The target was a DUF4097 domain-containing protein from Lachnospiraceae, or possibly one domain of it. Its site comprised an exposed β-strand and a neighbouring patch of strands and loops rich in threonine and aliphatic residues.

Target sequence: MIQVNISLSTGDINFFASVSKLAKIKAITGNIRVENTSAGALDLSVTTGKVTVSGATCRDDITVDVVTGSAYLTDSSCRSVISSGITGSISLNNVIQEVRMDRKNE

Starting design, an 85-residue minibinder: SDAEIEAFIARTRENYREEFAALSPETVERIIAIDRRRYRELREETGGSLPVGDPTIDMRIDPDGNVRIRIYVNGELVFRRDPNN

Modelled complex:
């Protein structure tokens, strides 16, 4: 429960957890849903699909990589949200960041 | 195999048809190239073939460290793990 690493090629991952350090969740196509989760950091990646984060509390960064598709983060707190992608979009609602680092992937 | 990768790509094009229709063909091909590369990389990491199907993984870890896992394929439970009870 210190660290979690989940990888899929196709499919969905639903994650509801208390992890003391890093939770890394990766899918090539599909959806990642993280709910009511506490962690040191979150590292979430899809190439094609959707990432949804709701009720996450992180001491460090939430990193979201969506090459194409959408990321929705709500009701969460972390050090910074770091996002990347080509045609993906990210929407933040009620997300508290200790250090704001909003950078567009170019 | 290349057939496996191309089947994955064909399924991806079908599943995201509307999303891709809103993009230029050039952008779609860039995205597909990334999908193909990452599929190949994942196969290498896992030492071979990847399973066919669309699993849904539900993982829960409570503050005490109790782990609960459910994996579904086509809505059918195919794997479960409960805490030590």
């Amino acid at each position: 429960m210190i660290q979690v690493n989940i990888s899929l090629s196709t499919g969905d991952i639903n994650f509801f957890a208390s992890v003391s350090k890093l939770a890394k969740i990766k899918a090539i196509t599909g959806n990642i849903r993280v709910e009511n989760t506490s962690a040191g950091a979150l590292d979430l990646s899809v190439t094609t699909g959707k990432v949804t984060v709701s009720g996450a509390t992180c001491r460090d960064d939430i990193t979201v990589d969506v090459v194409t598709g959408s990321a929705y983060l709500t009701d969460s707190s972390c050090r910074s949200v770091i996002s990347s992608g080509i045609t993906g979009s990210i929407s933040l609602n009620n997300v508290i960041q200790e250090v704001r680092m909003d950078r567009k992937n170019e | 195999s290349d057939a496996e990768i191309e089947a994955f790509i064909a399924r991806t094009r079908e599943n995201y048809r509307e999303e891709f229709a809103a993009l230029s063909p050039e952008t779609v091909e860039r995205i597909i190239a990334i999908d193909r590369r990452r599929y190949r990389e994942l196969r290498e990491e896992t030492g071979g073939s990847l399973p066919v199907g669309d699993p849904t993984i539900d993982m829960r870890i409570d503050p005490d460290g109790n782990v609960r896992i459910r994996i579904y394929v086509n809505g059918e439970l195919v794997f479960r793990r409960d805490p030590n009870n």

The binder's first strand, from Pro55 to Ile61, paired through backbone hydrogen bonds with target Asp12, Asn14, Phe16 and Ser18. Its two helices covered target Leu8, Ser9, Ile28, Thr29, Thr47, Thr48, Val67 and Thr68. All structures and outcomes described here were computed for the modelled interface, not measured. Each step was compared with the current lead, initially the starting design.

The first step, R60I, was predicted to be damaging. Arg60, on the binder's pairing strand, had rested against target Phe16. Isoleucine kept that contact, and binder Asp58 gained a hydrogen bond to target Asn14, so the contacts did not explain the decline. Arginine's flexible chain and charged tip may have suited this face of the sheet better.

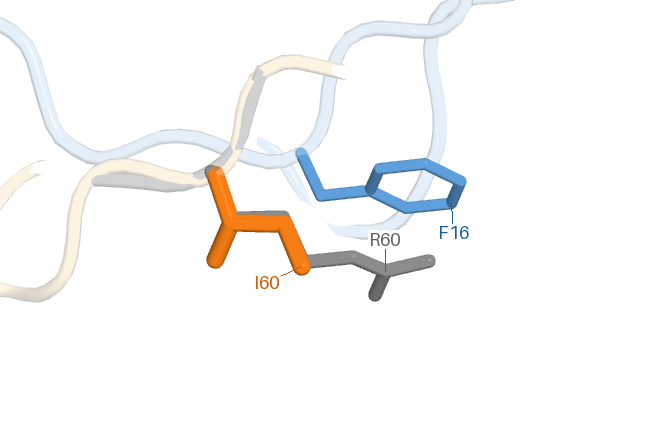
R60I beside target Phe16, with the old side chain in gray, the new one in orange and target residues in blue. Here and below, any dashes link polar atoms that lie close in one sampled model; the text follows the consensus of the predictions, so the two can differ.

I31Y, in the second helix, was predicted to be severely damaging. Isoleucine had touched target Thr68, whereas tyrosine also reached Val67, Ile86 and Thr87. However, binder Arg38 lost its salt bridge to target Asp65, and binder Arg30 left target Ile86. The bulky ring probably disturbed the seating of the helix.

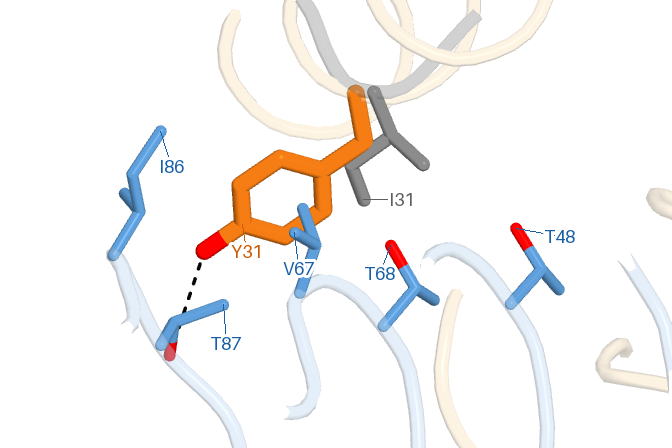
I31Y with target Thr48, Val67, Thr68, Ile86 and Thr87.

Y16A was predicted to be tolerated, leaving the lead unchanged. The tyrosine, in the first helix, had lain against target Thr29 and Thr48, while alanine only grazed Thr48. New contacts may have compensated: binder Arg11 met target Thr10, and binder Thr12 formed a hydrogen bond to target Thr29.

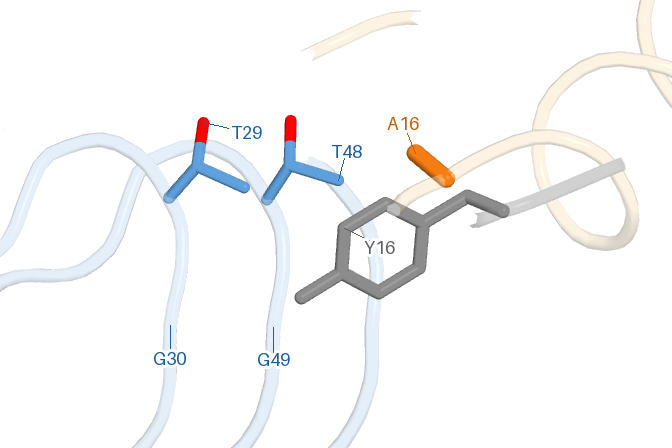
Y16A with target Thr29, Gly30, Thr48 and Gly49.

The strand substitution M59L was predicted to be neutral and was not kept. Like methionine, leucine nestled against target Ile6 and Phe15 and retained the backbone bonds to Asn14 and Phe16. Either medium-sized hydrophobic side chain apparently served.

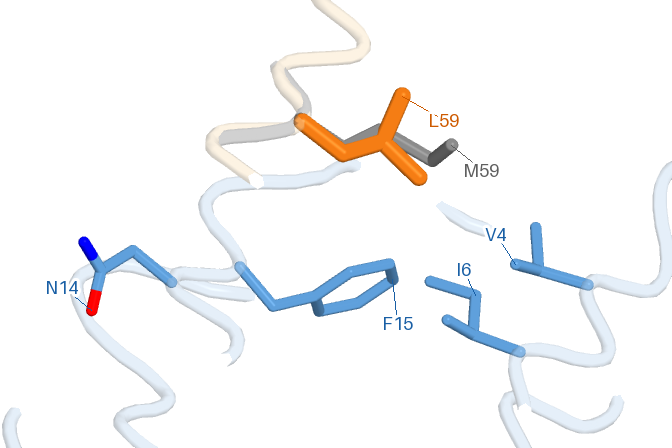
M59L with target Val4, Ile6, Asn14 and Phe15.

For F8M, in the first helix, the prediction was damaging. Phenylalanine had covered target Ile28 and Thr29, but methionine merely brushed Thr10. Despite some gains elsewhere, binder Phe20 and Ile34 also lost their contacts with target Thr48 and Thr47, respectively. The flexible chain seemed to provide no firm replacement for the ring's packing.

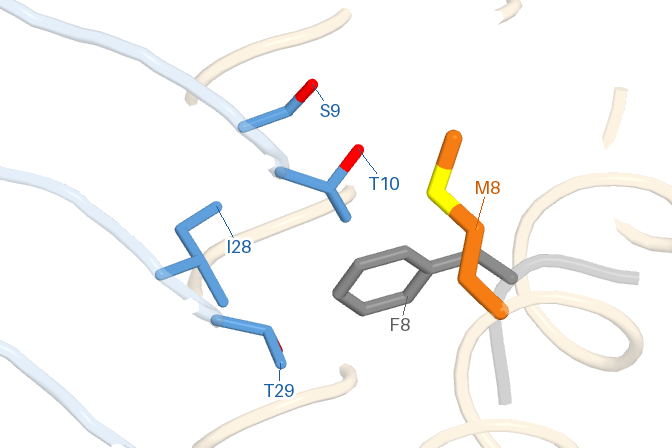
F8M with target Ser9, Thr10, Ile28 and Thr29.

P55Y, at the start of the pairing strand, was predicted to be tolerated, without displacing the lead. Tyrosine preserved the contact with target Leu8 and the backbone bond to Asp12. It added a backbone bond to target Thr10, plausibly using the amide hydrogen that proline lacks, while binder Thr56 lost touch with target Asp12.

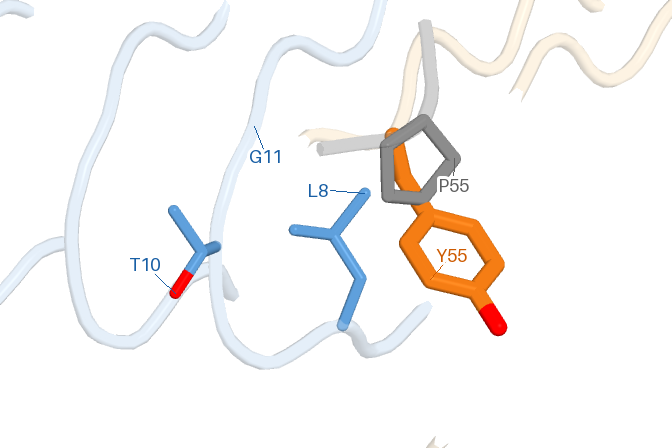
P55Y with target Leu8, Thr10 and Gly11.

The next step combined F20L, I61Q, G65I and V67W, and was predicted to be severely damaging. No reliable binding arrangement emerged. Previously, binder Phe20 had met target Thr48, binder Ile61 had lain against target Met1 and Ala17, and binder Gly65 and Val67 had skimmed target Met1. Added polarity and bulk near the end of the strand pairing were possible causes, but no substitution could be singled out.

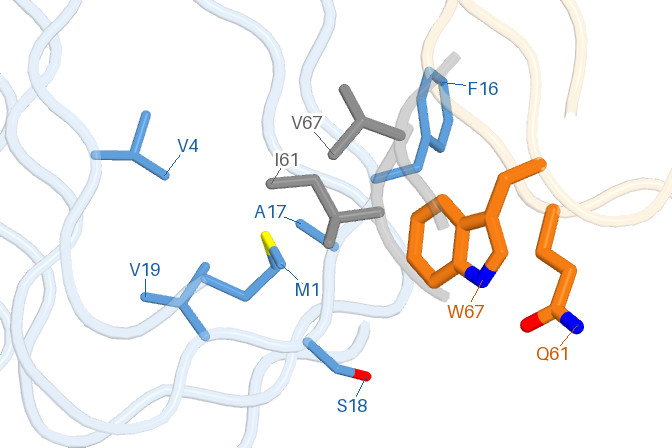
I61Q and V67W, superimposed on the earlier design's pose, with target Met1, Val4, Phe16, Ala17, Ser18 and Val19.

R60W was predicted to be highly damaging. Where arginine had rested on target Phe16, the tryptophan variant could not be placed on the target with confidence. Its new contacts were therefore unknown, but an aromatic neighbour on the target had not made a large ring a good choice.

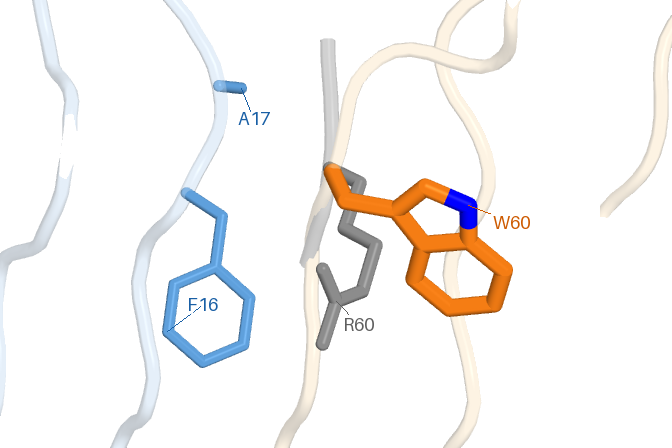
R60W with target Phe16 and Ala17.

Together, R38A, D54S, P55V and M59L were predicted to be tolerated, and the lead stood. Binder Ala38 still touched target Ile28 but could not form the salt bridge to Asp65. Binder Ser54 remained peripheral, Val55 added the backbone bond to target Thr10, and Leu59 reproduced methionine's contacts. The salt bridge thus appeared dispensable in this combination, though gains may have masked its loss.

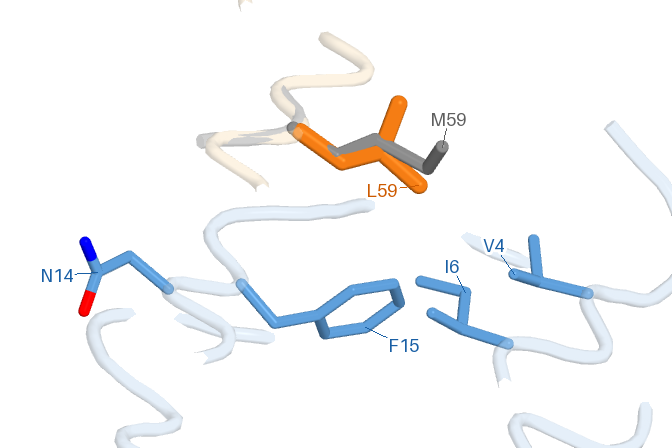
M59L with target Val4, Ile6, Asn14 and Phe15.

D35S, in the second helix, was predicted to be advantageous and gave the new current lead. Aspartate had pressed against target Ile28 and Thr47 with no salt bridge. Serine made only glancing contact with these and Thr48, while binder Ile31 gained target Val67. Removing a charge from this uncharged patch probably eased the cost of shedding water, and the smaller residue may have let the helix settle.

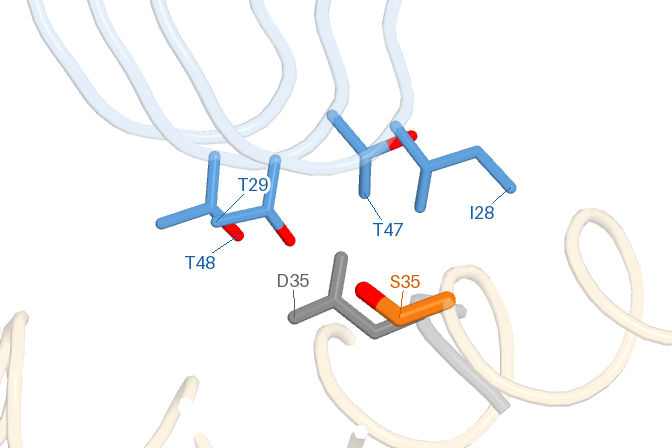
D35S with target Ile28, Thr29, Thr47 and Thr48.

I57N was predicted to be severely damaging. Isoleucine had contacted target Leu8 from the pairing strand, whose backbone there bonded to Asp12 and Asn14. Asparagine only grazed target Ser7, and the binder shifted. Binder Pro55 and Met59 lost backbone bonds, while binder Arg68 and Arg70 paired with target Ser18 and Phe16, respectively. A hydrophobic, strand-favouring residue here seemed to help hold the pairing in place.

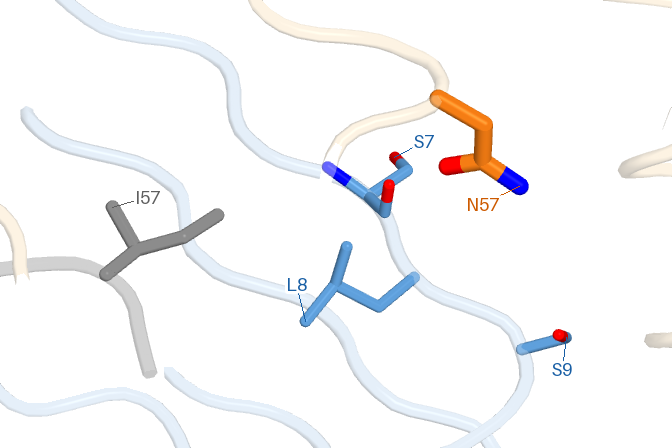
I57N with target Ser7, Leu8 and Ser9, the earlier binder superimposed on the new pose.

The prediction for P55T was advantageous, and it joined D35S in the current lead. Threonine kept proline's contacts with target Leu8 and Asp12 and added the backbone bond to Thr10, although binder Ile57 lost contact with target Leu8. Tyrosine and valine had made the same bond without a net gain, so it was not the whole explanation. Threonine's small, polar, branched side chain may have suited the strand's end, or the presence of binder Ser35 may have mattered.

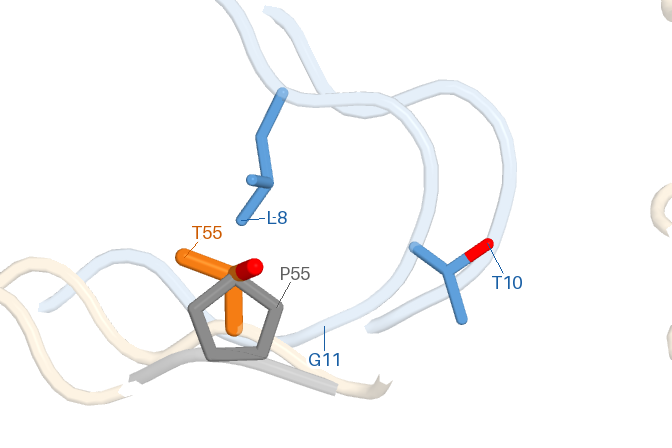
P55T with target Leu8, Thr10 and Gly11.

R60F was predicted to be strongly damaging. Phenylalanine retained arginine's contact with target Phe16, but neighbouring binder Ile61 lost target Met1 and its backbone bonds to Phe16 and Ser18. The end of the strand pairing appeared to have frayed, which new contacts from binder Asp58 and Met59 did not offset.

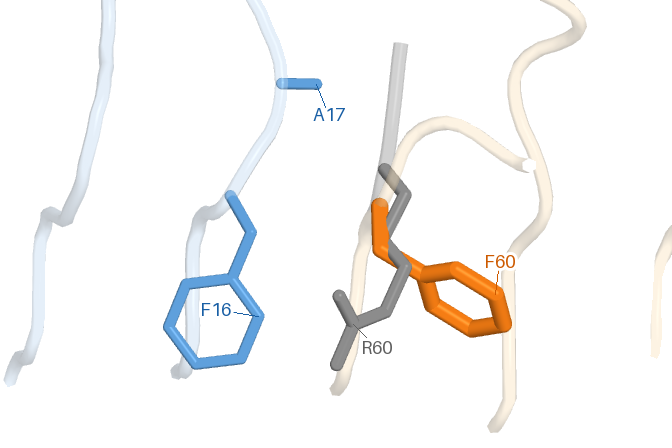
R60F with target Phe16 and Ala17.

A step introducing T12S, R38N, L42Y and D54S was predicted to be severely damaging. Binder Ser12 lost threonine's hydrogen bond to target Thr29. Binder Asn38 still bonded to target Thr47 but gave up Ser45 and the Asp65 salt bridge. Binder Tyr42 spread beyond target Leu8 and Ser9 to Ser7 and Ile28, while binder Ser54 stayed marginal. Helix contacts with target Thr47 and Thr48 also disappeared, suggesting a poorer overall fit whose cause could not be isolated.

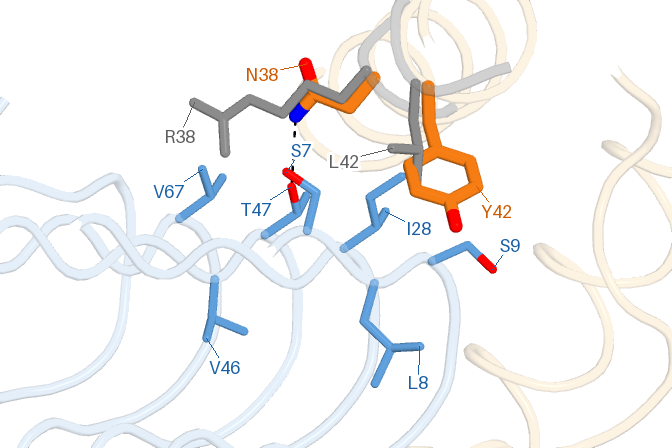
R38N and L42Y with target Ser7, Leu8, Ser9, Ile28, Val46, Thr47 and Val67.

F8H, E19V, I31V and D64N were jointly predicted to be advantageous, and all entered the current lead. Binder His8 exchanged phenylalanine's packing against target Ser9, Ile28 and Thr29 for a hydrogen bond to Thr10, an interaction methionine had not supplied. Binder Val31 kept target Val67 and Thr68 with less bulk. Binder Val19 just reached target Thr68, and binder Asn64 made no persistent contact. Binder Thr12 gained packing against target Thr29 and Thr48, and binder Tyr39 bonded to target Thr10. Closer fit, new hydrogen bonds and the removal of acidic groups could each have contributed.

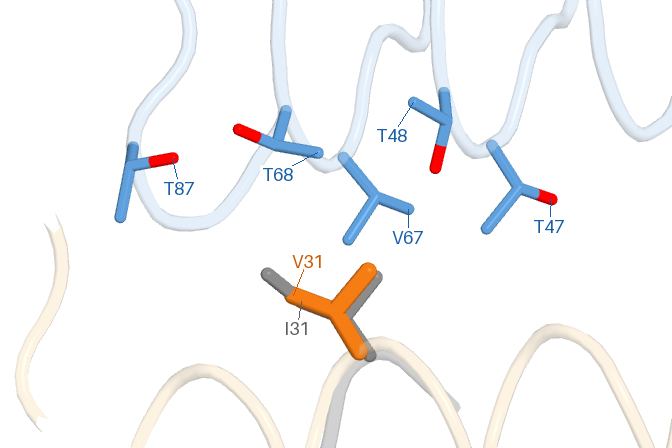
I31V with target Thr47, Thr48, Val67, Thr68 and Thr87.

The combination of T12S, L42E, R60L and D62H was predicted to be highly damaging. Binder Glu42 formed a salt bridge with target Lys26 but abandoned Leu8 and Ser9. Binder Ser12 kept its bond to target Thr29 yet lost Thr48. Binder Leu60 still met target Phe16, and binder His62 lost a faint contact with target Ser18. Lost nonpolar packing and the replacement of binder Arg60 were both plausible causes.

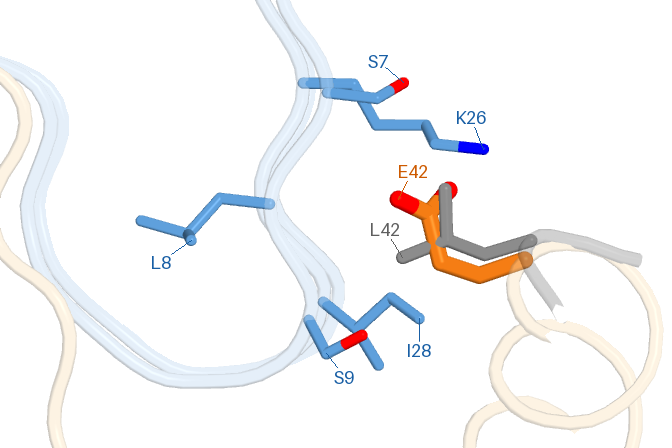
L42E with target Ser7, Leu8, Ser9, Lys26 and Ile28.

Y16L was predicted to be severely damaging. Tyrosine now spanned target Thr29, Thr48 and Gly49, whereas leucine reached only Thr48. Binder Phe20 and Ile34 also lost target Thr48 and Thr47, respectively. Since alanine had been tolerated in the starting design, either the ring had become more important in this lead or leucine's branched shape disturbed its neighbours.

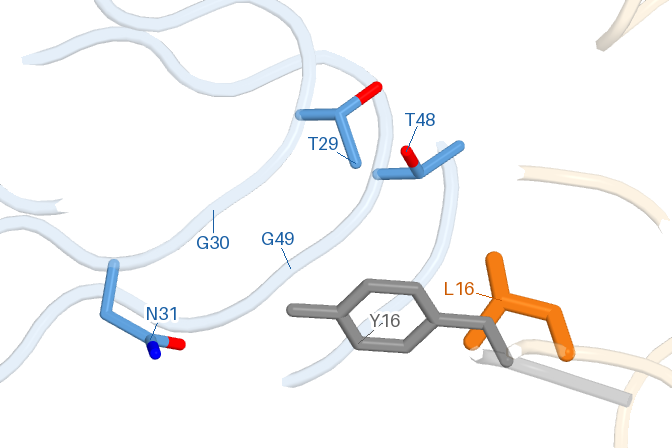
Y16L with target Thr29, Gly30, Asn31, Thr48 and Gly49.

Made together, R38L, T55S, I57Q and R60W were predicted to be strongly damaging. Binder Leu38 kept target Ile28 but lost the polar links to Thr47 and Asp65. Binder Ser55 matched threonine's contacts, and binder Trp60 lay against target Phe16. Binder Gln57 preserved the backbone pairing but lost target Leu8, as did binder Leu42. The result agreed with earlier substitutions at positions 57 and 60, without isolating either.

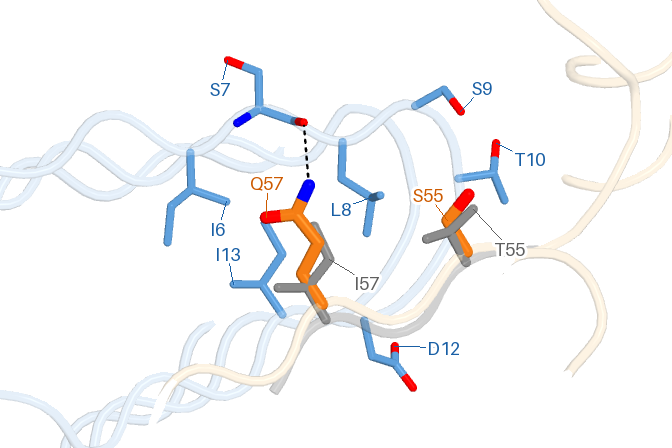
I57Q and T55S with target Ile6, Ser7, Leu8, Ser9, Thr10, Asp12 and Ile13.

The best design overall carried F8H, E19V, I31V, D35S, P55T and D64N. It was predicted to be far better than the starting design, and its interface was modelled with confidence.

Final sequence: SDAEIEAHIARTRENYREVFAALSPETVERVIAISRRRYRELREETGGSLPVGDTTIDMRIDPNGNVRIRIYVNGELVFRRDPNN

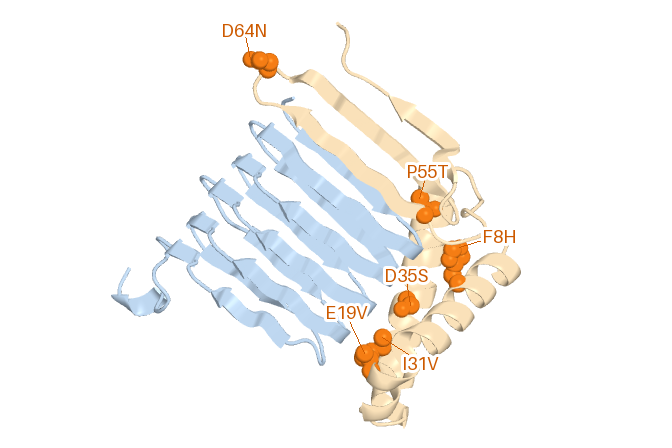
The final complex, with the target in pale blue, the binder in pale orange and the side chains that differ from the start as orange spheres.

Against this target, the predictions favoured a binder strand paired continuously from target Thr10 to Ser18. On that strand they favoured threonine at 55, isoleucine at 57 beside target Leu8, methionine or leucine at 59 against target Ile6 and Phe15, and arginine at 60 beside target Phe16. Binder Ile61 closed the pairing, though it was never varied alone.

On the binder's helices, the predictions favoured a compact aliphatic residue at 31, a small uncharged one at 35 and, in the later lead, tyrosine at 16. Position 8 appeared to suit a ring that either packed or hydrogen-bonded. Binder Thr12, Arg38 and Leu42 completed the best interface, but were tested only in combinations. The choices to avoid were hydrophobic replacements for binder Arg60, a polar amide at 57, a bulky ring at 31, aspartate at 35, methionine at 8 and leucine at 16. Extra contacts at one position did not improve the prediction when they came at the expense of strand pairing or the fit of the helices.